Q: The target is human Stonin-2 (STON2), and the binder is a 98-residue minibinder.

Target sequence: EEEITVDVRDEFSGIVSKGDNQILQHHVLTRIHILSFLSGLAECRLGLNDILVKGNEIVLRQDIMPTTTTKWIKLHECRFHGCVDEDVFHNSRVILFNPLDACRFELMRFRTVFAEKTLPFTLRTATSVNGAEVEVQSWLRMSTGFSANRDPLTQVPCENVMIRYPVPSEWVKNFRRESVLGEKSLKAKVNRGASFGSTSVSGSEPVMRVTLGTAKYEHAFNSIVWRINRLPDKNSASGHPHCFFCHLELGSDREVPSRFANHVNVEFSMPTTSASKASVRSISVEDKTDVRKWVNYSAHYSYQVALGSIW

Starting binder: KVKVVELKVEGMDGYTREAWEDAMKIMEALNKLPGVKVVRVFIESGTVYVIYDPSKTSPEEIIKAIEEAGFKAELVAVIDSPEELAKAMARYWKTLKE

Backbone model:
């Protein structure tokens, strides 16, 4: 039947501070994709929460879409598919277009800003270097300052969390495992194929421990990668930090470069939400009264935690 | 410090390109008027809400601007209480909670 789907995807990138992950700089890129099944030469109008529209709206009551925000956002550097009438956009901020039938395509993209003061979780990281020994510890906590974390009924998960600790590939052969005797500590999962010790026939293997998810060296990233399927974890107490620990013992302290682990890369997705509060306020299909209209939101986050130099 | 006027514009049926073009003409005419802050047109009913600065314009001037653009508009209400203003704005914007 007659149907149009609008997918709004935010891509957050940035740099955050070491301890409390204050956002030092960031960018959000929003991409809007259309998939439509409309008969005839359908003329569509998309209304966003563009601050330049704020209140100057022409709409049919039936075209108003549900929204979770009252905010208006600034759209920078808008770029459009050729099916969009750019003169109409510049005059009225309405996105007027004739969609490609049955073909998912990018209608437009623009830059905007992150709508929250804090990220969904904080990653505190401590590093120490003592001779040829390098230790890295991280403590991950859900942030109560992030709006989606304040109400369990509206909680939106962070999915496929990946935290990458860059490690020069030549160091993998030199990693040593710390022996832990009689200590009750963090539990860790080490995949045989990803473990630094999986190729060692002698000597110590590096120690990696996590309290949630898995950690292993991934050659594709030249990094130790801490992977967590979903946050918050349903089996953990509220407010409990999730921990990563790694102990590396190199052949000599001359092998510790001046720039080792000067940042940590964090990447994850959030379904059903936007990072910018970009929102579809209206969808109109000219001369049609019985069109099914869907709007999907998702956000992808990729940022660095700035650690400075390890020495 | 602002007021809202609700107007009814005759002849707007809401489903045609002509109705969209008429609404655009009304929008353009009103945005030229000093003191007009926000114009919202519901084209299926011909309902127009205008948020305005009463020190710079009036419902009479707003109606005149619409009439000079070629349309007939009737005053339905002037809304100046904070509570009625909030109700007028909420009436035509739904949230996911509804």
């Amino acid at each position: 039947e007659e149907e149009i789907t609008v997918d709004v995807r935010d891509e957050f990138s940035g740099i955050v501070s070491k301890g409390d992950n204050q956002i030092l700089q960031h960018h959000v890129l929003t991409r809007i994709h259309i998939l439509s099944f409309l008969s005839g030469l359908a003329e569509c109008r998309l209304g966003l929460n563009d601050i330049l529209v704020k209140g100057n709206e022409i709409v049919l009551r039936q075209d108003i879409m549900p929204t979770t925000t009252t905010k208006w956002i600034k759209l920078h550097e808008c770029r459009f598919h050729g099916c969009v009438d750019e003169d109409v956009f510049h005059n009225s901020r309405v996105i007027l277009f004739n969609p490609l039938d049955a073909c998912r395509f990018e209608l437009m993209r623009f830059r905007t800003v992150f709508a929250e003061k804090t990220l969904p979780f904080t990653l505190r990281t401590a590093t120490s270097v003592n001779g040829a020994e390098v230790e890295v510890q991280s403590w991950l906590r859900m942030s109560t300052g992030f709006s989606a974390n304040r109400d369990p009924l509206t909680q939106v998960p962070c999915e496929n969390v990946m935290i990458r600790y860059p490690v020069p590939s030549e160091w993998v052969k030199n990693f040593r495992r710390e022996s832990v005797l009689g200590e009750k500590s963090l539990k860790a999962k080490v995949n045989r194929g990803a473990s630094f010790g999986s190729t060692s026939v002698s000597g110590s293997e590096p120690v990696m421990r996590v309290t949630l998810g898995t950690a292993k060296y991934e050659h594709a990233f030249n990094s130790i990668v801490w992977r967590i399927n979903r946050l918050p974890d349903k089996n953990s107490a509220s407010g409990h930090p999730h921990c990563f620990f790694c102990h590396l013992e190199l052949g000599s302290d001359r092998e510790v470069p001046s720039r080792f682990a000067n940042h940590v890369n964090v990447e994850f997705s959030m379904p059903t939400t936007s990072a910018s509060k970009a929102s579809v306020r209206s969808i109109s299909v000219e001369d049609k009264t019985d069109v099914r209209k869907w709007v999907n939101y998702s956000a992808h986050y990729s940022y660095q935690v700035a650690l400075g130099s390890i020495w | 410090k602002v007021k809202v006027v609700e107007l009814k514009v005759e002849g707007m049926d809401g489903y045609t390109r002509e109705a969209w073009e008429d609404a655009m003409k009304i929008m353009e005419a009103l945005n030229k008027l000093p003191g007009v802050k926000v114009v919202r047109v519901f084209i299926e009913s011909g309902t127009v809400y205008v948020i305005y600065d009463p020190s710079k314009t009036s419902p009479e001037e707003i109606i005149k601007a619409i009439e000079e653009a070629g349309f007939k508009a009737e005053l339905v209400a002037v809304i100046d209480s904070p509570e009625e203003l909030a109700k007028a704005m909420a009436r035509y914007w739904k949230t996911l909670k509804e």

How does this design sit on the target?

A: All structures and binding effects here are model predictions, so experiments might show something different. The binder's second strand runs along target residues Gly55 to Val59, with backbone hydrogen bonds from binder Val39, Val41 and the adjoining loop residue Ile43. Trp20, Ala23, Met24 and Met27 of the binder's first helix gather around target Ile58. Binder Glu44 meets target Arg61, and the binder's third helix adds further contacts. This design is the first baseline.

Q: Does the V39L variant weaken or strengthen the association of the binder with the target?

A: It is predicted to weaken it greatly. Binder Val39, in the second strand, hydrogen-bonds through its backbone to target Asn56 and Glu57. With leucine, the binder has no reliable placement. Leucine offers the same backbone groups, so its larger side chain may be disturbing how the strand sits.

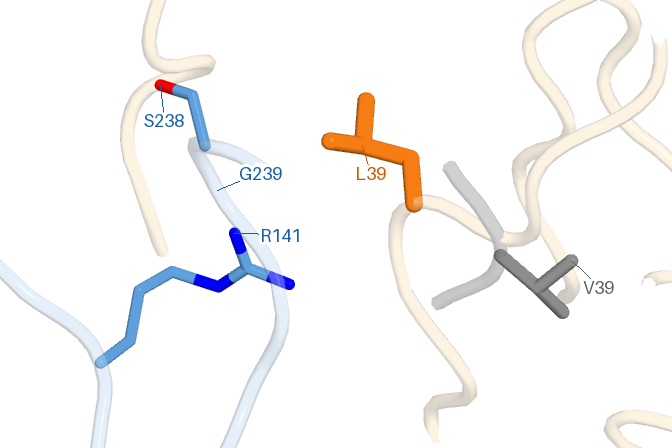
V39L is shown near target Arg141, Ser238 and Gly239, with the baseline overlaid on the variant's pose, the old side chain gray, the new one orange and target residues blue. Each close-up shows one of several predicted models, with close polar atoms joined by dashes; only those that persist from model to model count as bonds in the text.

Q: Does M27N weaken or strengthen binding to the target?

A: It sharply weakens predicted binding. Binder Met27 reaches from the first helix across target Asn56, Glu57 and Ile58, whereas the asparagine variant cannot be placed with confidence. A short, polar side chain probably cannot cover that stretch as flexible, nonpolar methionine does.

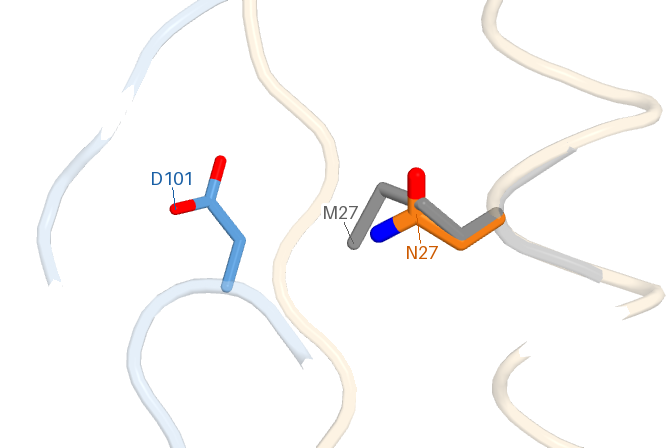
M27N is shown with target Asp101, the baseline overlaid on the variant's pose.

Q: Should I prioritize S45N when choosing which binders to make?

A: No, deprioritize it; predicted binding falls steeply. Ser45, in a binder loop, has no lasting contact with the target, yet asparagine there leaves the bound arrangement uncertain. The contacts do not explain this loss.

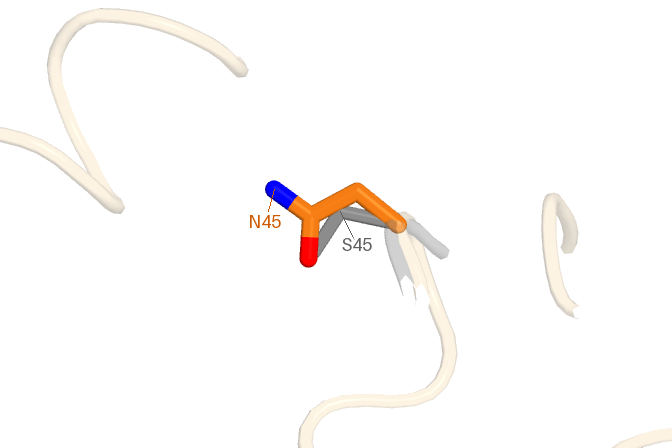
S45N is shown with the baseline overlaid on the variant's pose and no target residue near enough to draw.

Q: Does the F42I variant loosen or tighten the association?

A: It loosens the modelled association considerably. Binder Phe42, in the second strand, rests against target Val59, and no dependable complex emerges with isoleucine. Both are hydrophobic, which suggests that the ring's size or flat shape matters.

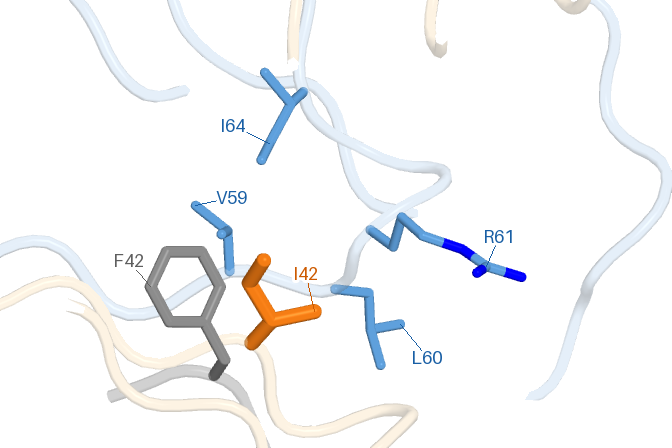
F42I is shown with target Val59, Leu60, Arg61 and Ile64.

Q: Does W93Y weaken or strengthen binding?

A: It weakens predicted binding. Trp93, in the binder's third helix, lies against target Glu57, while tyrosine meets target Thr67 and Thr70 instead. Binder Tyr92 also loses its contact with target Arg61. New packing elsewhere, including binder Ile43 against target Ile58, apparently does not compensate.

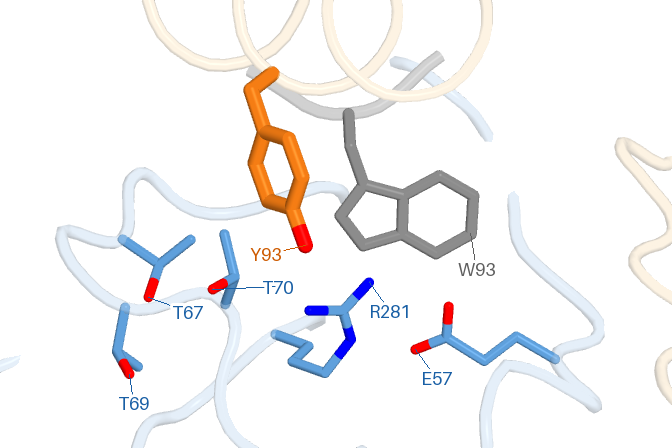
W93Y is shown with target Glu57, Thr67, Thr70 and Arg281.

Q: Should I prioritize S45D?

A: Yes; binding is expected to rise. Where serine has no steady partner, binder Asp45 forms a salt bridge with target Arg61. Asparagine is nearly the same size and fares badly here, so the negative charge is the likely advantage. S45D joins the baseline.

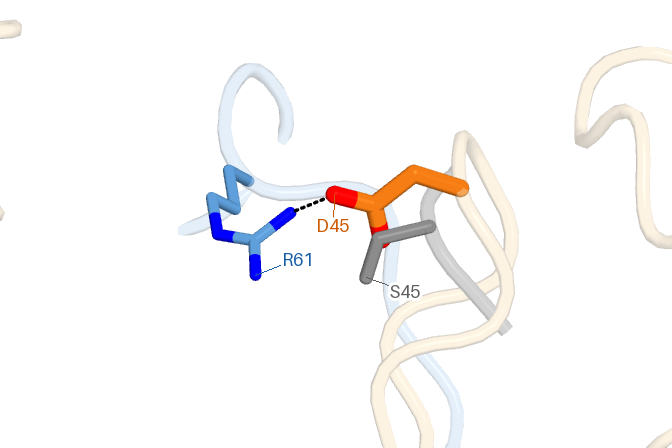
S45D is shown with target Arg61.

Q: Does the N31K variant weaken or strengthen the association?

A: It does neither to any clear degree in the prediction. Asn31, in the binder's first helix, only grazes target Asn56, and lysine does the same. Contacts appear elsewhere, between binder Tyr15 and target Gln62 and between binder Met24 and target Ser92, but bring no evident benefit. The baseline keeps Asn31.

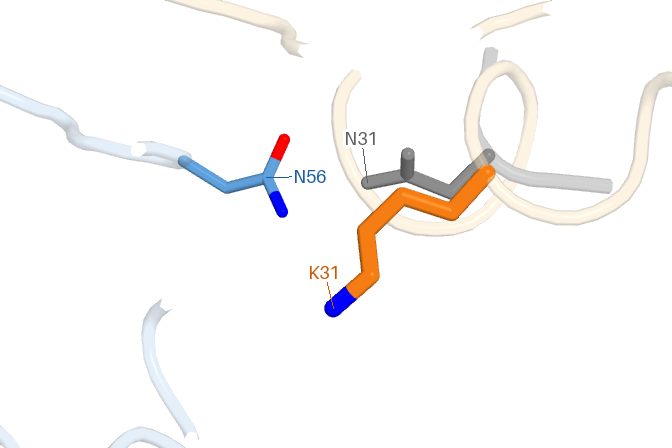
N31K is shown with target Asn56.

Q: Is binding weaker or stronger with E44Q?

A: It is computed to be much weaker. In the baseline, binder loop residue Glu44 lies against target Leu60 and Arg61, hydrogen-bonds to that arginine's backbone and forms a salt bridge with its side chain. The glutamine variant has no convincing position on the target. Glutamine keeps the shape but drops the charge, which again suggests that Arg61 favors acidic partners in this loop.

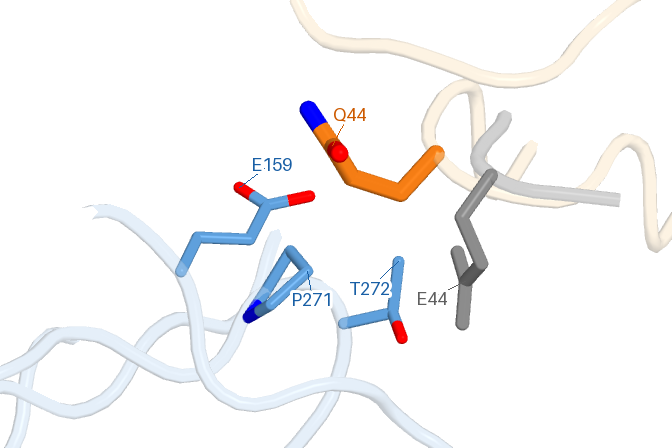
E44Q is shown with target Glu159, Pro271 and Thr272, the baseline overlaid on the variant's pose.

Q: Should R17K+A23L be high on my list to make?

A: No; predicted binding drops a long way. Both positions are in the binder's first helix. Arg17 forms a salt bridge with target Glu43 and a backbone hydrogen bond with target Glu286, though it sits near the like charge of target Arg45. Binder Ala23 touches target Ile58. With both replaced, the binder's placement is unreliable. Lysine may not reproduce arginine's interactions, or leucine may crowd Ile58, but the effects cannot be separated.

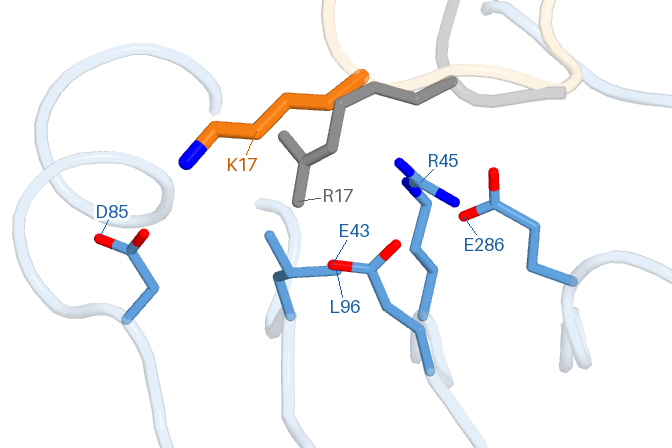
R17K is shown with target Glu43, Arg45 and Glu286.

Q: Does the N31Q+R40Q variant weaken or strengthen the association?

A: It strengthens the predicted association. Binder Gln31, longer than asparagine, hydrogen-bonds to target Asn56. In the binder's second strand, Arg40 has a salt bridge with target Glu57 but lies near positively charged target Arg281, while Gln40 hydrogen-bonds to the backbone of target Gly55. Binder Trp93 gains packing against target Glu57 and Arg281, and binder Lys94 gains a backbone hydrogen bond with target Thr67, although binder Leu96 leaves target Arg61. Longer reach and less repulsion could each help, and neither replacement can be credited alone. Both enter the baseline.

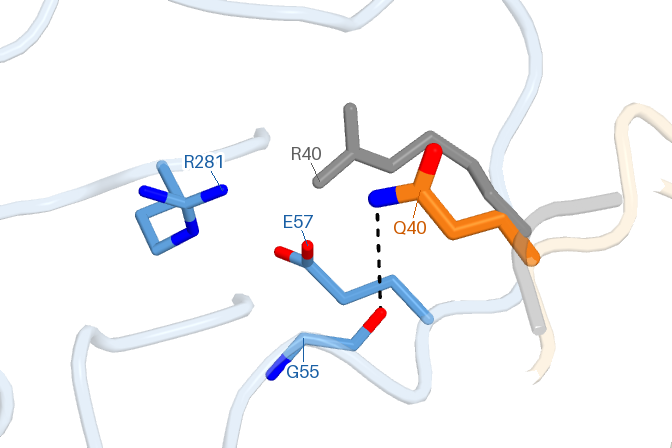
R40Q is shown with target Gly55, Glu57 and Arg281.

Q: Does V41K weaken or strengthen binding to the target?

A: It weakens modelled binding severely. Binder Val41 pairs its backbone with target Glu57 and Val59 and nestles against target Ile58. With lysine, no trustworthy bound structure results. A long, charged side chain is probably hard to accommodate in this nonpolar center of the interface.

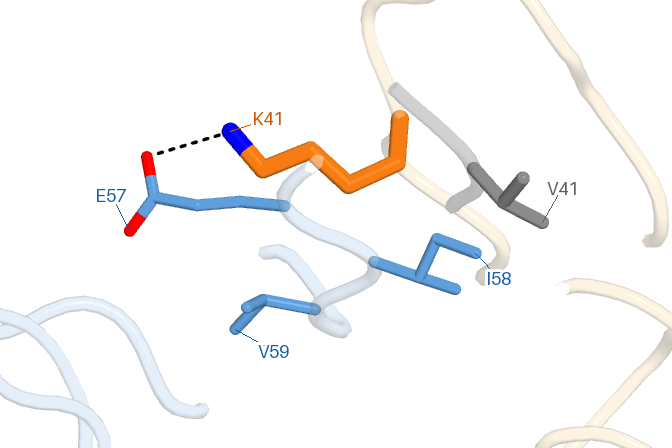
V41K is shown with target Glu57, Ile58 and Val59.

Q: Should I prioritize Y15P?

A: Yes, mildly; predicted binding rises slightly. In the baseline, binder loop residue Tyr15 touches only target Thr289. Proline keeps that contact, adds target Leu60 and Asp287, and makes a backbone hydrogen bond with Asp287. Binder Trp20 gains target Ser284, and binder Arg17 trades its backbone hydrogen bond to target Glu286 for packing. Proline may hold the loop in a suitable shape, with the gain perhaps limited because binder Trp93 and Lys94 lose target Glu57 and Thr67, respectively. Y15P is carried forward.

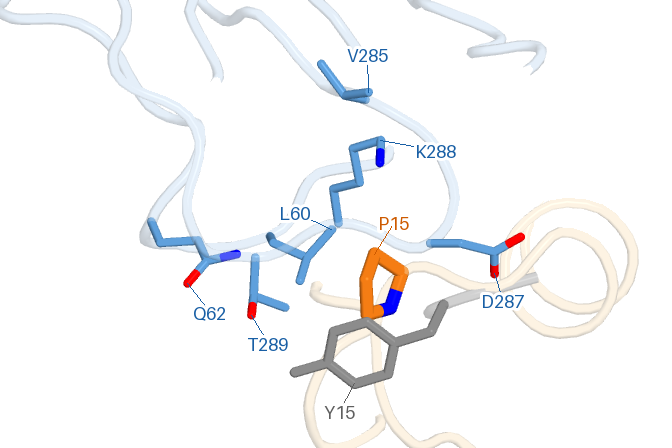
Y15P is shown with target Leu60, Gln62, Asp287 and Thr289.

Q: Does the F42D+W93Y variant loosen or tighten the association?

A: It is predicted to loosen it greatly. Binder Phe42 now lies against target Val59 and Arg61; aspartate keeps the Val59 contact and forms a salt bridge with Arg61. Binder Trp93 has no persistent contact in this baseline, while tyrosine meets target Thr70 and Arg281 and hydrogen-bonds to the latter. Elsewhere, among other shifts, binder Val41 loses its packing against target Ile58, and binder Trp20 loses target Ser284. The new polar contacts may be a poor trade for nonpolar packing. F42I and W93Y each do harm on the starting design, so both positions could contribute.

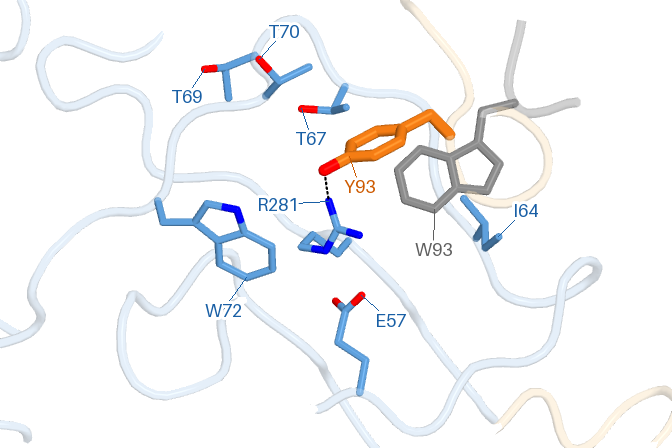
W93Y is shown with target Glu57, Thr67, Thr70 and Arg281.

Q: Does M24V weaken or strengthen binding?

A: It weakens computed binding. At this position in the binder's first helix, both methionine and valine touch target Ile58. Binder Trp20, however, exchanges target Ser284 for target Val94, and binder Arg17 nears the like charge of target Arg45 while regaining its backbone hydrogen bond to target Glu286. Valine is shorter, branched and less suited to helices, so it may alter how this helix sits. Met24 stays.

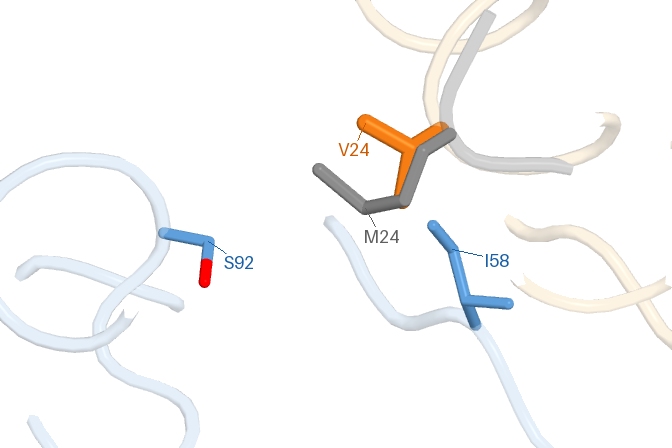
M24V is shown with target Ile58 and Ser92.

Q: Which design comes out best overall?

A: The one carrying Y15P+N31Q+R40Q+S45D. It is predicted to bind far better than the starting design, and its interface is modelled with confidence.

Final binder: KVKVVELKVEGMDGPTREAWEDAMKIMEALQKLPGVKVVQVFIEDGTVYVIYDPSKTSPEEIIKAIEEAGFKAELVAVIDSPEELAKAMARYWKTLKE

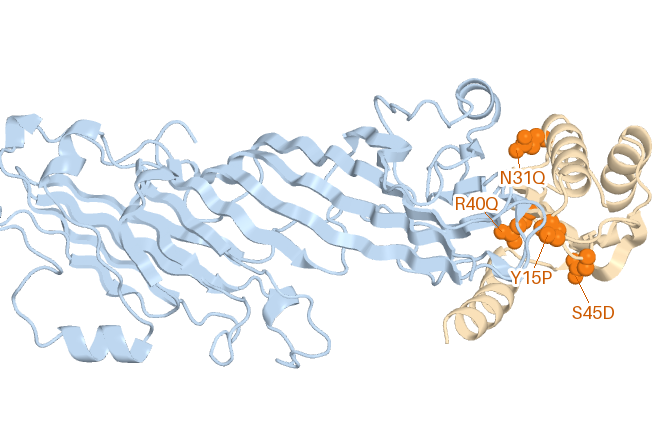
The whole final complex is shown with the target pale blue, the binder pale orange and the side chains that differ from the start as orange spheres.

Q: What does this target want from a binder?

A: The predictions favor backbone pairing from binder Val39, Val41 and Ile43 to the target stretch from Asn56 to Val59, with nonpolar cover for target Ile58 from binder Trp20, Ala23, Met24, Met27 and Val41. They also favor phenylalanine at binder position 42, followed by acidic Glu44 and Asp45 facing target Arg61. Glutamines at binder positions 31 and 40 help as a pair, hydrogen-bonding to target Asn56 and Glu57 in the final complex, and proline at binder position 15 adds a little.

On the binder, the predictions argue against leucine at 39, lysine at 41, shortening the methionines at 24 and 27, and putting neutral amides in place of the acids at 44 and 45. They also disfavor losing the ring at 42, tyrosine at 93, and R17K+A23L. An added salt bridge or hydrogen bond appears most useful when the nonpolar packing stays intact.